# Substitutions in a minibinder against a Chloracidobacterium ferredoxin-domain protein

The starting design was a helical minibinder of 80 residues, modelled against a (2Fe-2S) ferredoxin domain-containing protein from Chloracidobacterium.

Target sequence: MSEPLFDRVKFCSSCSRRATDGDVAALGTRIRPLFQKQLEKDGFGTCVGISSRPCFAKCPDNGITVALSTSDDSLPREVYIVTSLRDLDYVYARLLGEV

Starting design: SEVERLLEELKKLSPKDYEKALEAYREFLEALKKGSIEEMKAAIAKLVNIFRGARGEPKEVRKILRKIILAFRRAMQAAA

In silico complex, binder last:
Amino acid sequence: MSEPLFDRVKFCSSCSRRATDGDVAALGTRIRPLFQKQLEKDGFGTCVGISSRPCFAKCPDNGITVALSTSDDSLPREVYIVTSLRDLDYVYARLLGEV
Amino acid sequence: SEVERLLEELKKLSPKDYEKALEAYREFLEALKKGSIEEMKAAIAKLVNIFRGARGEPKEVRKILRKIILAFRRAMQAAA
């Protein structure tokens, strides 16, 4: 069992309501539960904190903002705009330090 | 340097992780001398893997390893 490179994930809670693309809006409603389910499946459910906040960094017209950070402030926050499951998979791999 | 200071702190807390991180640092310095971004990235990846294998170690050790990772990335960005 490995240690994830980042231990906090924040999802924008307002981006799904702002999205003009129906596929992105639908993704926005499922993105946090999907990410959490994968963390729990891989055994990281207790060591990675998940939260949601409205408009915390970049507010895209058509994408879901996701931020990675560390509880000890040892790495700078990384911000991603997610528009697809492929983008979400990349963010997950980045959380672990695989990419 | 910041990396050498962090390595000295790591040595006191976890000599085993220190030895591994020192090896990565030597590889990074060689890559930096060559100007090889690919080899710098490989050294950073080695350090990240050391961190990923540090699950269950004290929070202070894991924090130092993350700071070293950041310092390598900053040095690579400055060289690019």
């Amino acid at each position: 069992m490995s240690e994830p490179l980042f231990d906090r994930v924040k999802f924008c809670s307002s981006c799904s309501r702002r999205a003009t693309d129906g596929d992105v809006a639908a993704l926005g409603t499922r993105i946090r539960p999907l990410f959490q389910k994968q963390l729990e499946k891989d055994g990281f459910g207790t060591c990675v904190g998940i939260s949601s906040r409205p408009c915390f960094a970049k507010c895209p017209d058509n994408g879901i903002t996701v931020a990675l950070s560390t509880s000890d402030d040892s790495l700078p926050r990384e911000v991603y705009i997610v528009t697809s499951l492929r983008d979400l998979d990349y963010v997950y791999a980045r959380l672990l330090g695989e990419v | 340097s910041e990396v050498e200071r962090l390595l000295e702190e790591l040595k006191k807390l976890s000599p085993k992780d220190y030895e591994k991180a020192l090896e990565a640092y030597r590889e990074f310095l060689e890559a930096l001398k060559k100007g090889s971004i690919e080899e710098m990235k490989a050294a950073i990846a080695k350090l990240v893997n050391i961190f990923r294998g540090a699950r269950g170690e004290p929070k202070e050790v894991r924090k130092i390893l993350r700071k070293i990772i950041l310092a390598f990335r900053r040095a690579m960005q400055a060289a690019a």

All structures and binding outcomes described here were computed, and none was measured.

The binder sat mostly against target loops. From its third helix, Val48 met the target's Gly97, Phe51 lay against Glu3 and Leu5, and Arg52 linked Glu3 to Leu96 and Glu98. Arg55, in the following loop, covered the target's N-terminus. From the fourth helix, Arg62 paired with the target's Glu3, Lys63 met Asp72, and Arg66 formed salt bridges with Asp7 and Asp72. Further along, Leu70 rested on the target's Pro76, and Arg73 lay near its Arg94.

## Arg62 to Lys

Changing Arg62 to Lys made predicted binding far weaker. The arginine had formed a salt bridge with the target's Glu3, and the mutant could not be placed with confidence. Lysine keeps the charge with a shorter reach, so the contacts alone did not explain so large a loss.

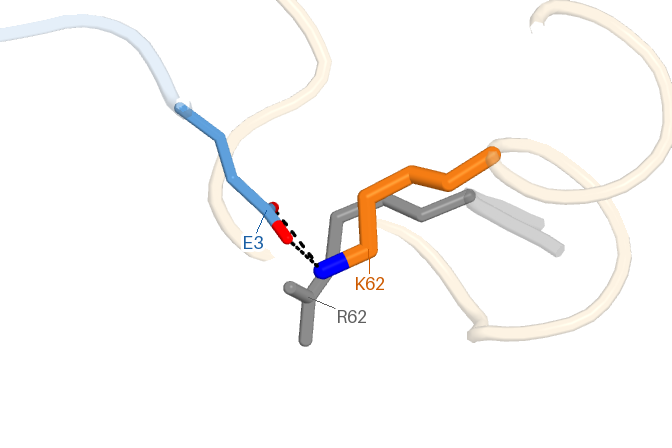
Binder Arg62 to Lys beside target Glu3, with the old side chain gray, the new one orange and target residues blue. The close-ups each come from a single predicted structure, whose polar contacts are dashed; the text counts only contacts that most of the models share.

## Arg73 to Met

The Arg73 to Met mutant was predicted to bind better and became the incumbent. Arginine had held a positive charge close to the target's Arg94, whereas methionine only grazed that residue and Leu75. Binder Val48 also gained contact with target Leu5. Relief of charge repulsion seemed a likelier cause than methionine's own light contact.

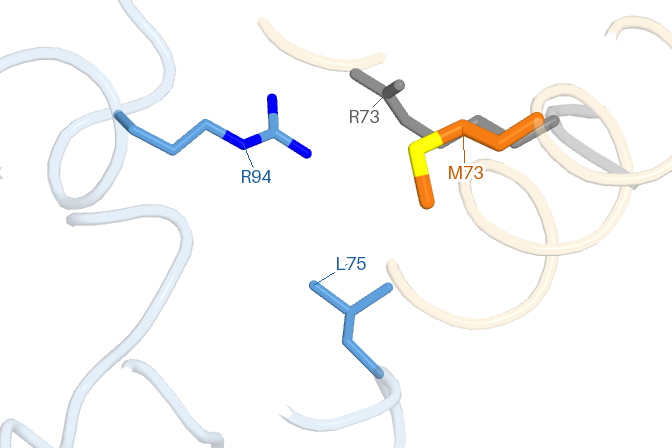
Binder Arg73 to Met, with target Leu75 and Arg94.

## Arg62 to Lys alongside Met73

Made on the new incumbent, Arg62 to Lys was predicted to stabilize the complex and was carried forward. Lysine preserved the packing and salt bridge with target Glu3, although binder Val48 lost its contact with Leu5. The contacts offered no clear reason for the gain. The same substitution had fared very badly with Arg73 present, so its effect depended on the background.

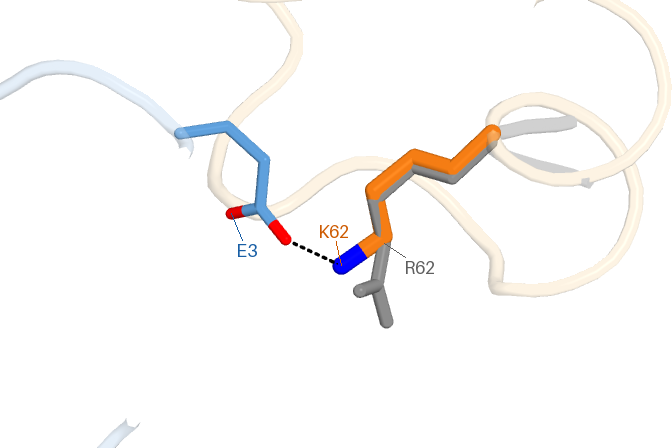
Binder Arg62 to Lys, with target Glu3.

## Lys67 to Ser

Predicted binding was much weaker when Lys67 became Ser. The lysine had only brushed the target's Ser74, yet the mutant had no reliable placement. Serine's lower helix propensity or the lost charge may have mattered, since that faint contact explained little.

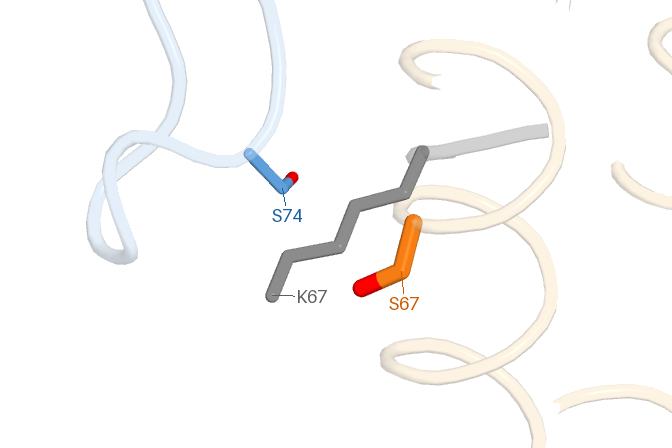
Binder Lys67 to Ser, with target Ser74.

## Phe51 to Tyr

Phe51 to Tyr was predicted to destabilize the complex severely. The phenyl ring had lain against the target's Glu3 and Leu5, and with tyrosine the binding arrangement became uncertain. The site may have lacked the room or a hydrogen-bond partner for the added hydroxyl.

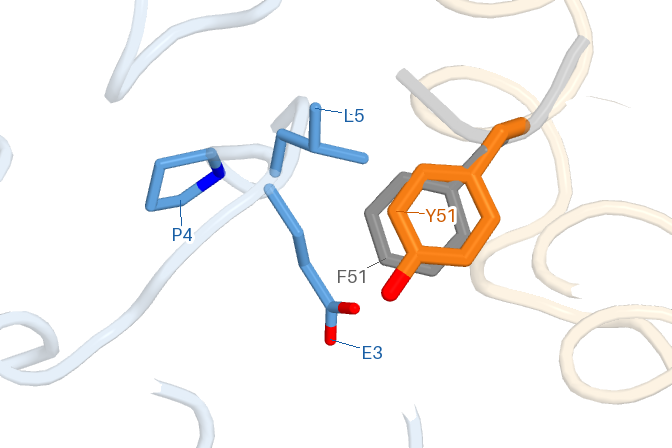
Binder Phe51 to Tyr, with target Glu3, Pro4 and Leu5.

## Lys67 to Ile and Met73 to Arg

A mutant combining Lys67 to Ile with Met73 to Arg was predicted to bind far worse. The old side chains had lightly touched the target, Lys67 at Ser74 and Met73 at Leu75 and Arg94, and no dependable model of the new complex emerged. The mutant restored the poorly performing combination of Lys62 and Arg73, though isoleucine could also have contributed.

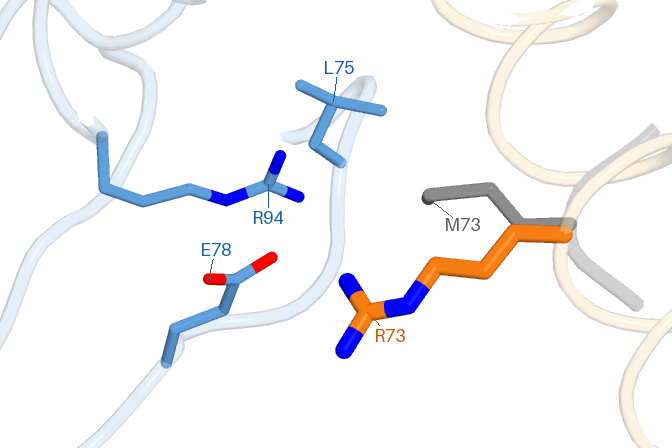
Binder Met73 to Arg, laid onto the earlier design's pose, with target Leu75, Glu78 and Arg94.

## Arg52 to Ile

Replacing Arg52 with Ile left predicted binding far weaker. Besides a main-chain hydrogen bond to the target's Glu3, the arginine had bonded to the backbone of Leu96, rested against Gly97 and formed a salt bridge with Glu98. The mutant's position was unresolved, plausibly because a short, nonpolar side chain could not supply the polar links to the target's C-terminal end.

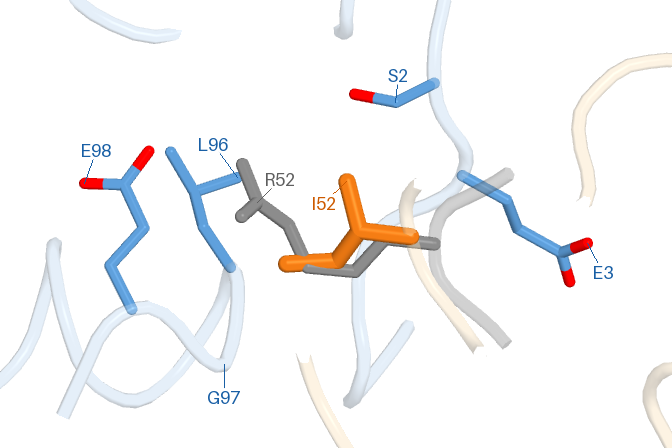
Binder Arg52 to Ile, with target Ser2, Glu3, Leu96, Gly97 and Glu98.

## Arg52 to Lys

With Arg52 changed to Lys, the design was predicted to bind worse. Lysine kept the main-chain hydrogen bond to target Glu3 and touched Ser2, but lost Leu96, Gly97 and Glu98. Positive charge alone seemed insufficient without arginine's longer reach and broad, hydrogen-bonding guanidinium group.

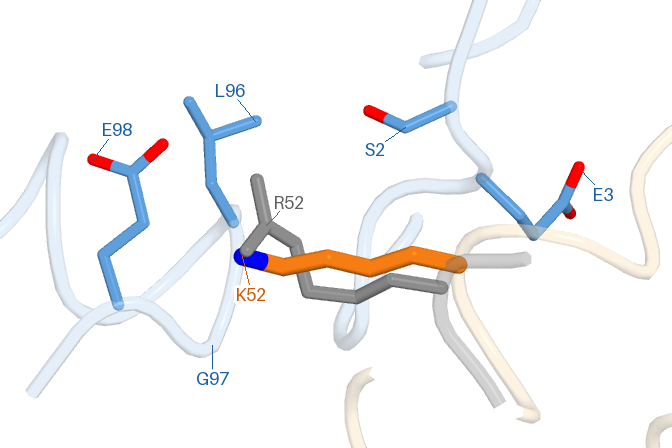
Binder Arg52 to Lys, with target Ser2, Glu3, Leu96, Gly97 and Glu98.

## Lys63 to Arg and Leu70 to Ala

Together, Lys63 to Arg and Leu70 to Ala made predicted binding stronger, and both entered the incumbent. Position 63 stayed in marginal contact with the target's Asp72 and Ser74, while alanine met Leu75 where leucine had met Pro76. Binder Val48, Arg52 and Lys67 gained contacts with target Leu5, Ser2 and Ser74, respectively, and binder Arg66 lost its salt bridge to Asp72. The smaller residue may have let the helix settle more snugly, but neither substitution was tested alone.

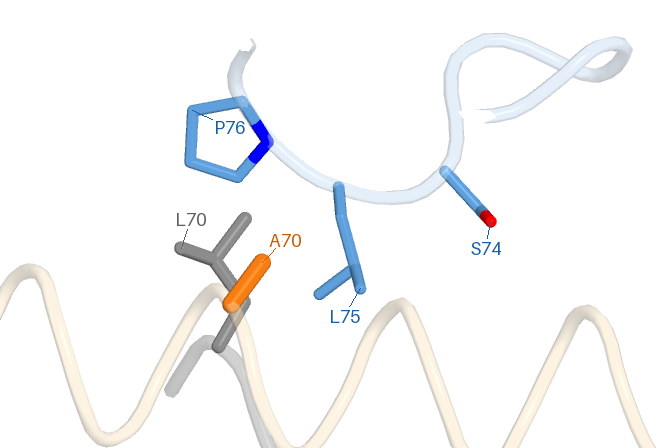
Binder Leu70 to Ala, with target Ser74, Leu75 and Pro76.

## Arg66 to Val and Ala70 to Met

Arg66 to Val with Ala70 to Met was predicted to destabilize the complex greatly. Arg66 had hydrogen-bonded to the target backbone at Pro4 and Leu5, paired with Asp7, and lain along Thr70, Ser74 and Leu75. No trustworthy placement was found for the mutant. Valine could not reproduce that network, and methionine may have crowded target Leu75, so either could have been responsible.

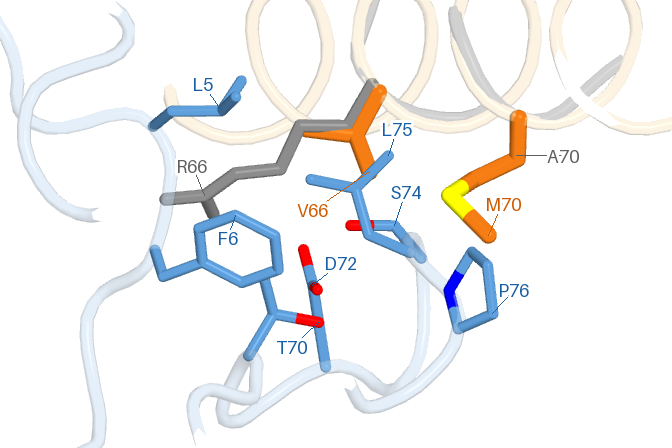
Binder Arg66 to Val and Ala70 to Met, laid onto the earlier design's pose, with target residues including Leu5, Thr70, Leu75 and Pro76.

## Phe51 to Arg

The Phe51 to Arg mutant was predicted to bind much worse. A flexible, charged side chain replaced the ring beside the target's Glu3 and Leu5, and the binder's placement became doubtful. Despite the nearby glutamate, this position appeared to need nonpolar packing.

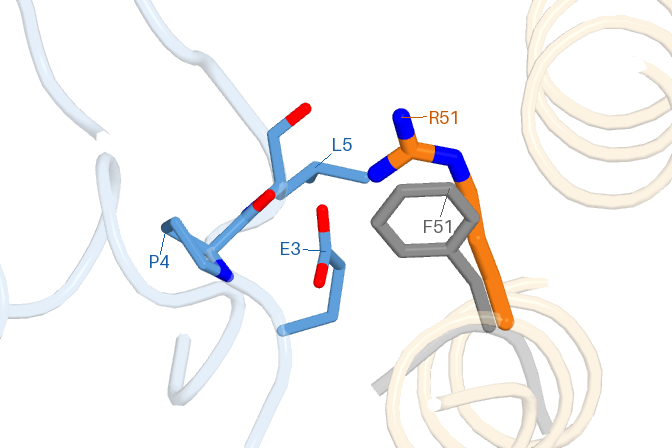
Binder Phe51 to Arg, laid onto the earlier design's pose, with target Glu3, Pro4 and Leu5.

## Lys67 to Arg

Lys67 to Arg left predicted binding about the same, and the incumbent kept lysine. Both side chains rested against the target's Ser74, suggesting that either long, basic residue could serve here.

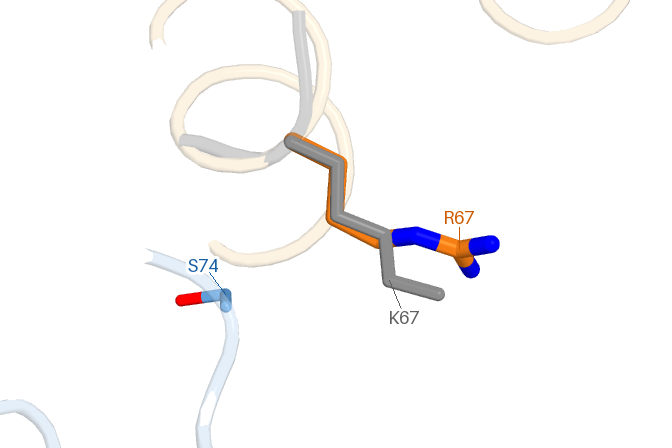
Binder Lys67 to Arg, with target Ser74.

## Arg55 to His

Predicted binding was essentially unchanged by Arg55 to His, which was not carried forward. Histidine still covered the target's Met1, Ser2 and Glu3, and a hydrogen bond to Glu3 replaced the one to the Ser2 backbone. Binder Arg52 lost its contact with Ser2. These exchanges apparently balanced out.

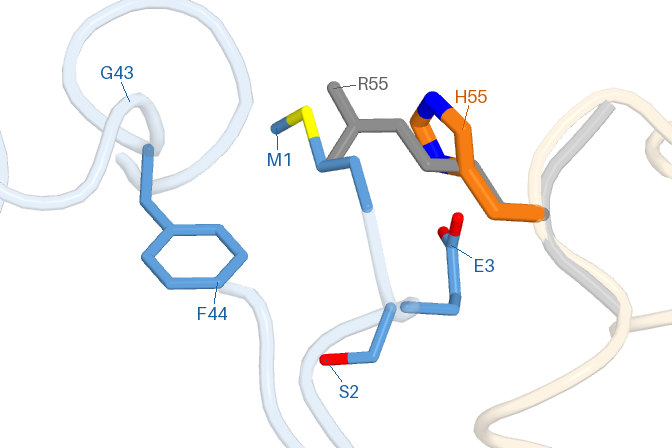
Binder Arg55 to His, with target Met1, Ser2, Glu3, Gly43 and Phe44.

## Phe51 to Val and Ala70 to Tyr

Pairing Phe51 to Val with Ala70 to Tyr gave far weaker predicted binding. Valine only skimmed the target's Glu3, Pro4 and Leu5, and tyrosine met Pro76 instead of Leu75. Binder Arg52, Arg55 and Met73 lost their packing against target Gly97, Ser2 and Pro76, respectively. Too little bulk at one position, too much at the other, or both may have unseated the helices.

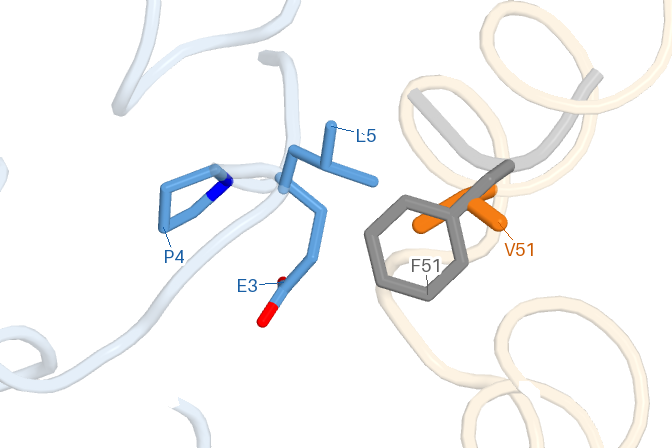
Binder Phe51 to Val, with target Glu3, Pro4 and Leu5.

## Arg66 to His and Ile69 to Met

The mutant carrying Arg66 to His and Ile69 to Met was predicted to bind far worse. Both original residues had contacted the target's Leu75, and the new complex was too uncertain to interpret. Histidine, shorter and mostly neutral, was unlikely to keep the salt bridge to target Asp7, but its effect could not be separated from methionine's.

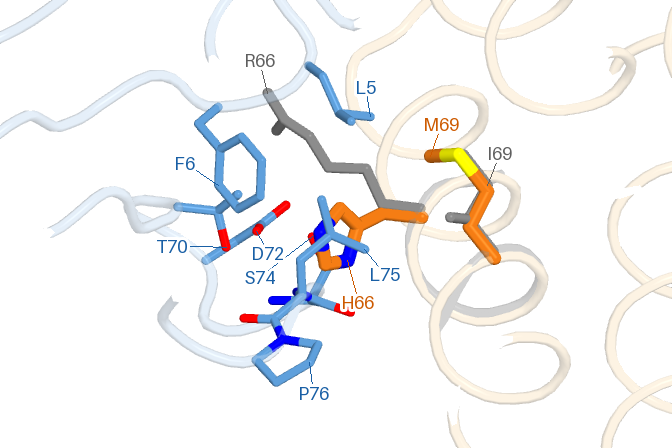
Binder Arg66 to His and Ile69 to Met, laid onto the earlier design's pose, with target residues including Leu5, Thr70, Ser74 and Leu75.

## Arg52 to Thr and Arg66 to Ala

Arg52 to Thr plus Arg66 to Ala was predicted to destabilize the complex sharply. The substitutions removed the side chains that paired with the target's Glu98 and Asp7, and no convincing bound arrangement remained. This agreed with earlier losses at both positions without showing which mattered more.

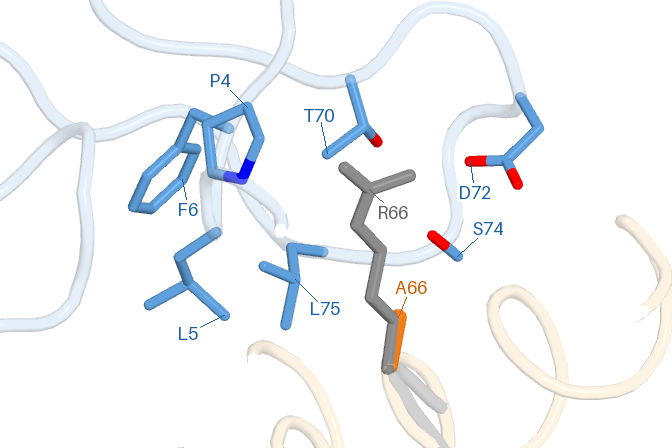
Binder Arg66 to Ala, laid onto the earlier design's pose, with target residues including Pro4, Leu5, Thr70 and Leu75.

## Phe51 to Ile and Arg52 to Val

Predicted binding was much weaker with Phe51 to Ile and Arg52 to Val. The original neighbours had together held both ends of the target chain, and the mutant could not be reliably positioned. Lost ring packing, lost polar contacts and the strain of adjacent beta-branched residues in a helix were all possible causes.

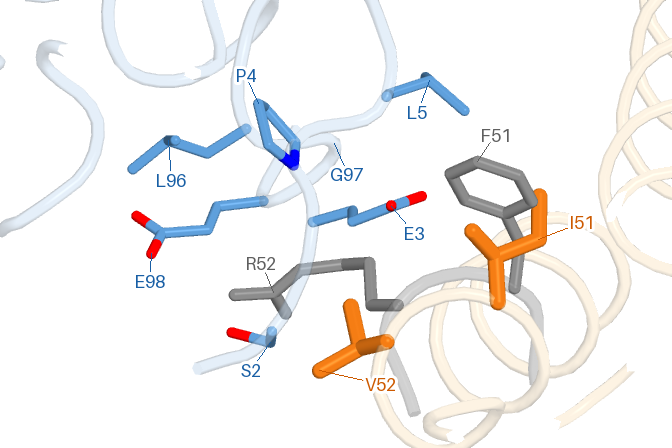
Binder Phe51 to Ile and Arg52 to Val, with target residues including Glu3, Leu5, Leu96 and Glu98.

## Lys62 to Asp

Changing Lys62 to Asp produced a mutant predicted to bind far worse. Lysine had formed a salt bridge with the target's Glu3. The new contacts were uncertain, but aspartate probably turned that attraction into repulsion.

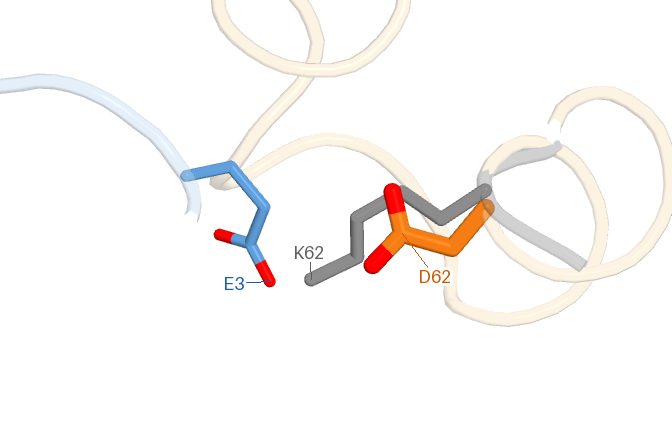
Binder Lys62 to Asp, laid onto the earlier design's pose, with target Glu3.

## Ile69 to Lys

Ile69 to Lys was predicted to destabilize the complex heavily. Isoleucine had made a hydrophobic contact with the target's Leu75, and the mutant lacked a well-defined placement. Lysine may have been penalized for bringing charge against that nonpolar surface, in the vicinity of target Arg94.

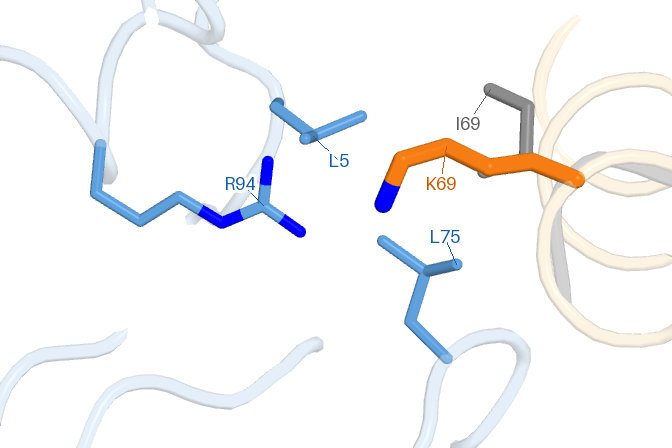
Binder Ile69 to Lys, laid onto the earlier design's pose, with target Leu5, Leu75 and Arg94.

## The final design and the target's preferences

The best design carried Arg62 to Lys, Lys63 to Arg, Leu70 to Ala and Arg73 to Met. It was predicted to bind far better than the start, and its interface was modelled with confidence.

Final design: SEVERLLEELKKLSPKDYEKALEAYREFLEALKKGSIEEMKAAIAKLVNIFRGARGEPKEVKRILRKIIAAFMRAMQAAA

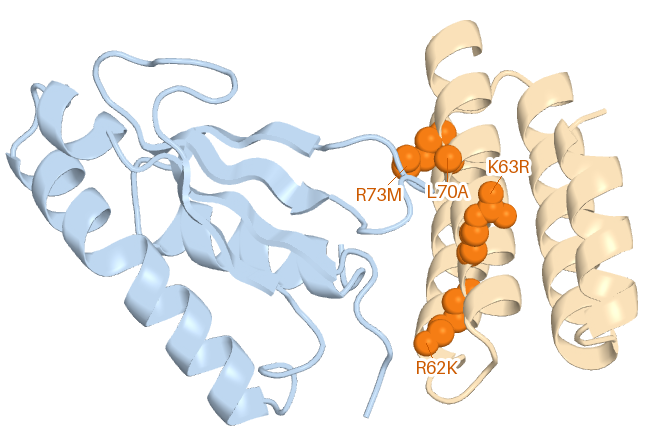
The whole final complex, with the target pale blue, the binder pale orange and the side chains that differ from the start as orange spheres.

The predictions favored a binder that held both ends of the target chain and the loop around its Leu75. Arginine was preferred at binder positions 52 and 66, where it combined hydrogen bonds to the target backbone with salt bridges to Glu98 and Asp7, although position 66 was only ever changed alongside another. Position 51 favored phenylalanine against target Glu3 and Leu5, and position 62 a positive charge facing Glu3, with lysine preferred once Met73 was present.

Near the target's Leu75 and Pro76, the predictions favored a nonpolar binder face of Ile69, Ala70 and Met73, with the alanine supported only in company with Arg63. Position 55 accepted arginine or histidine, and position 67 lysine or arginine. The modelled outcomes argued against tyrosine or arginine at 51, shorter side chains at 52 and 66, an acid at 62, serine at 67, and positive charge at 69 or 73.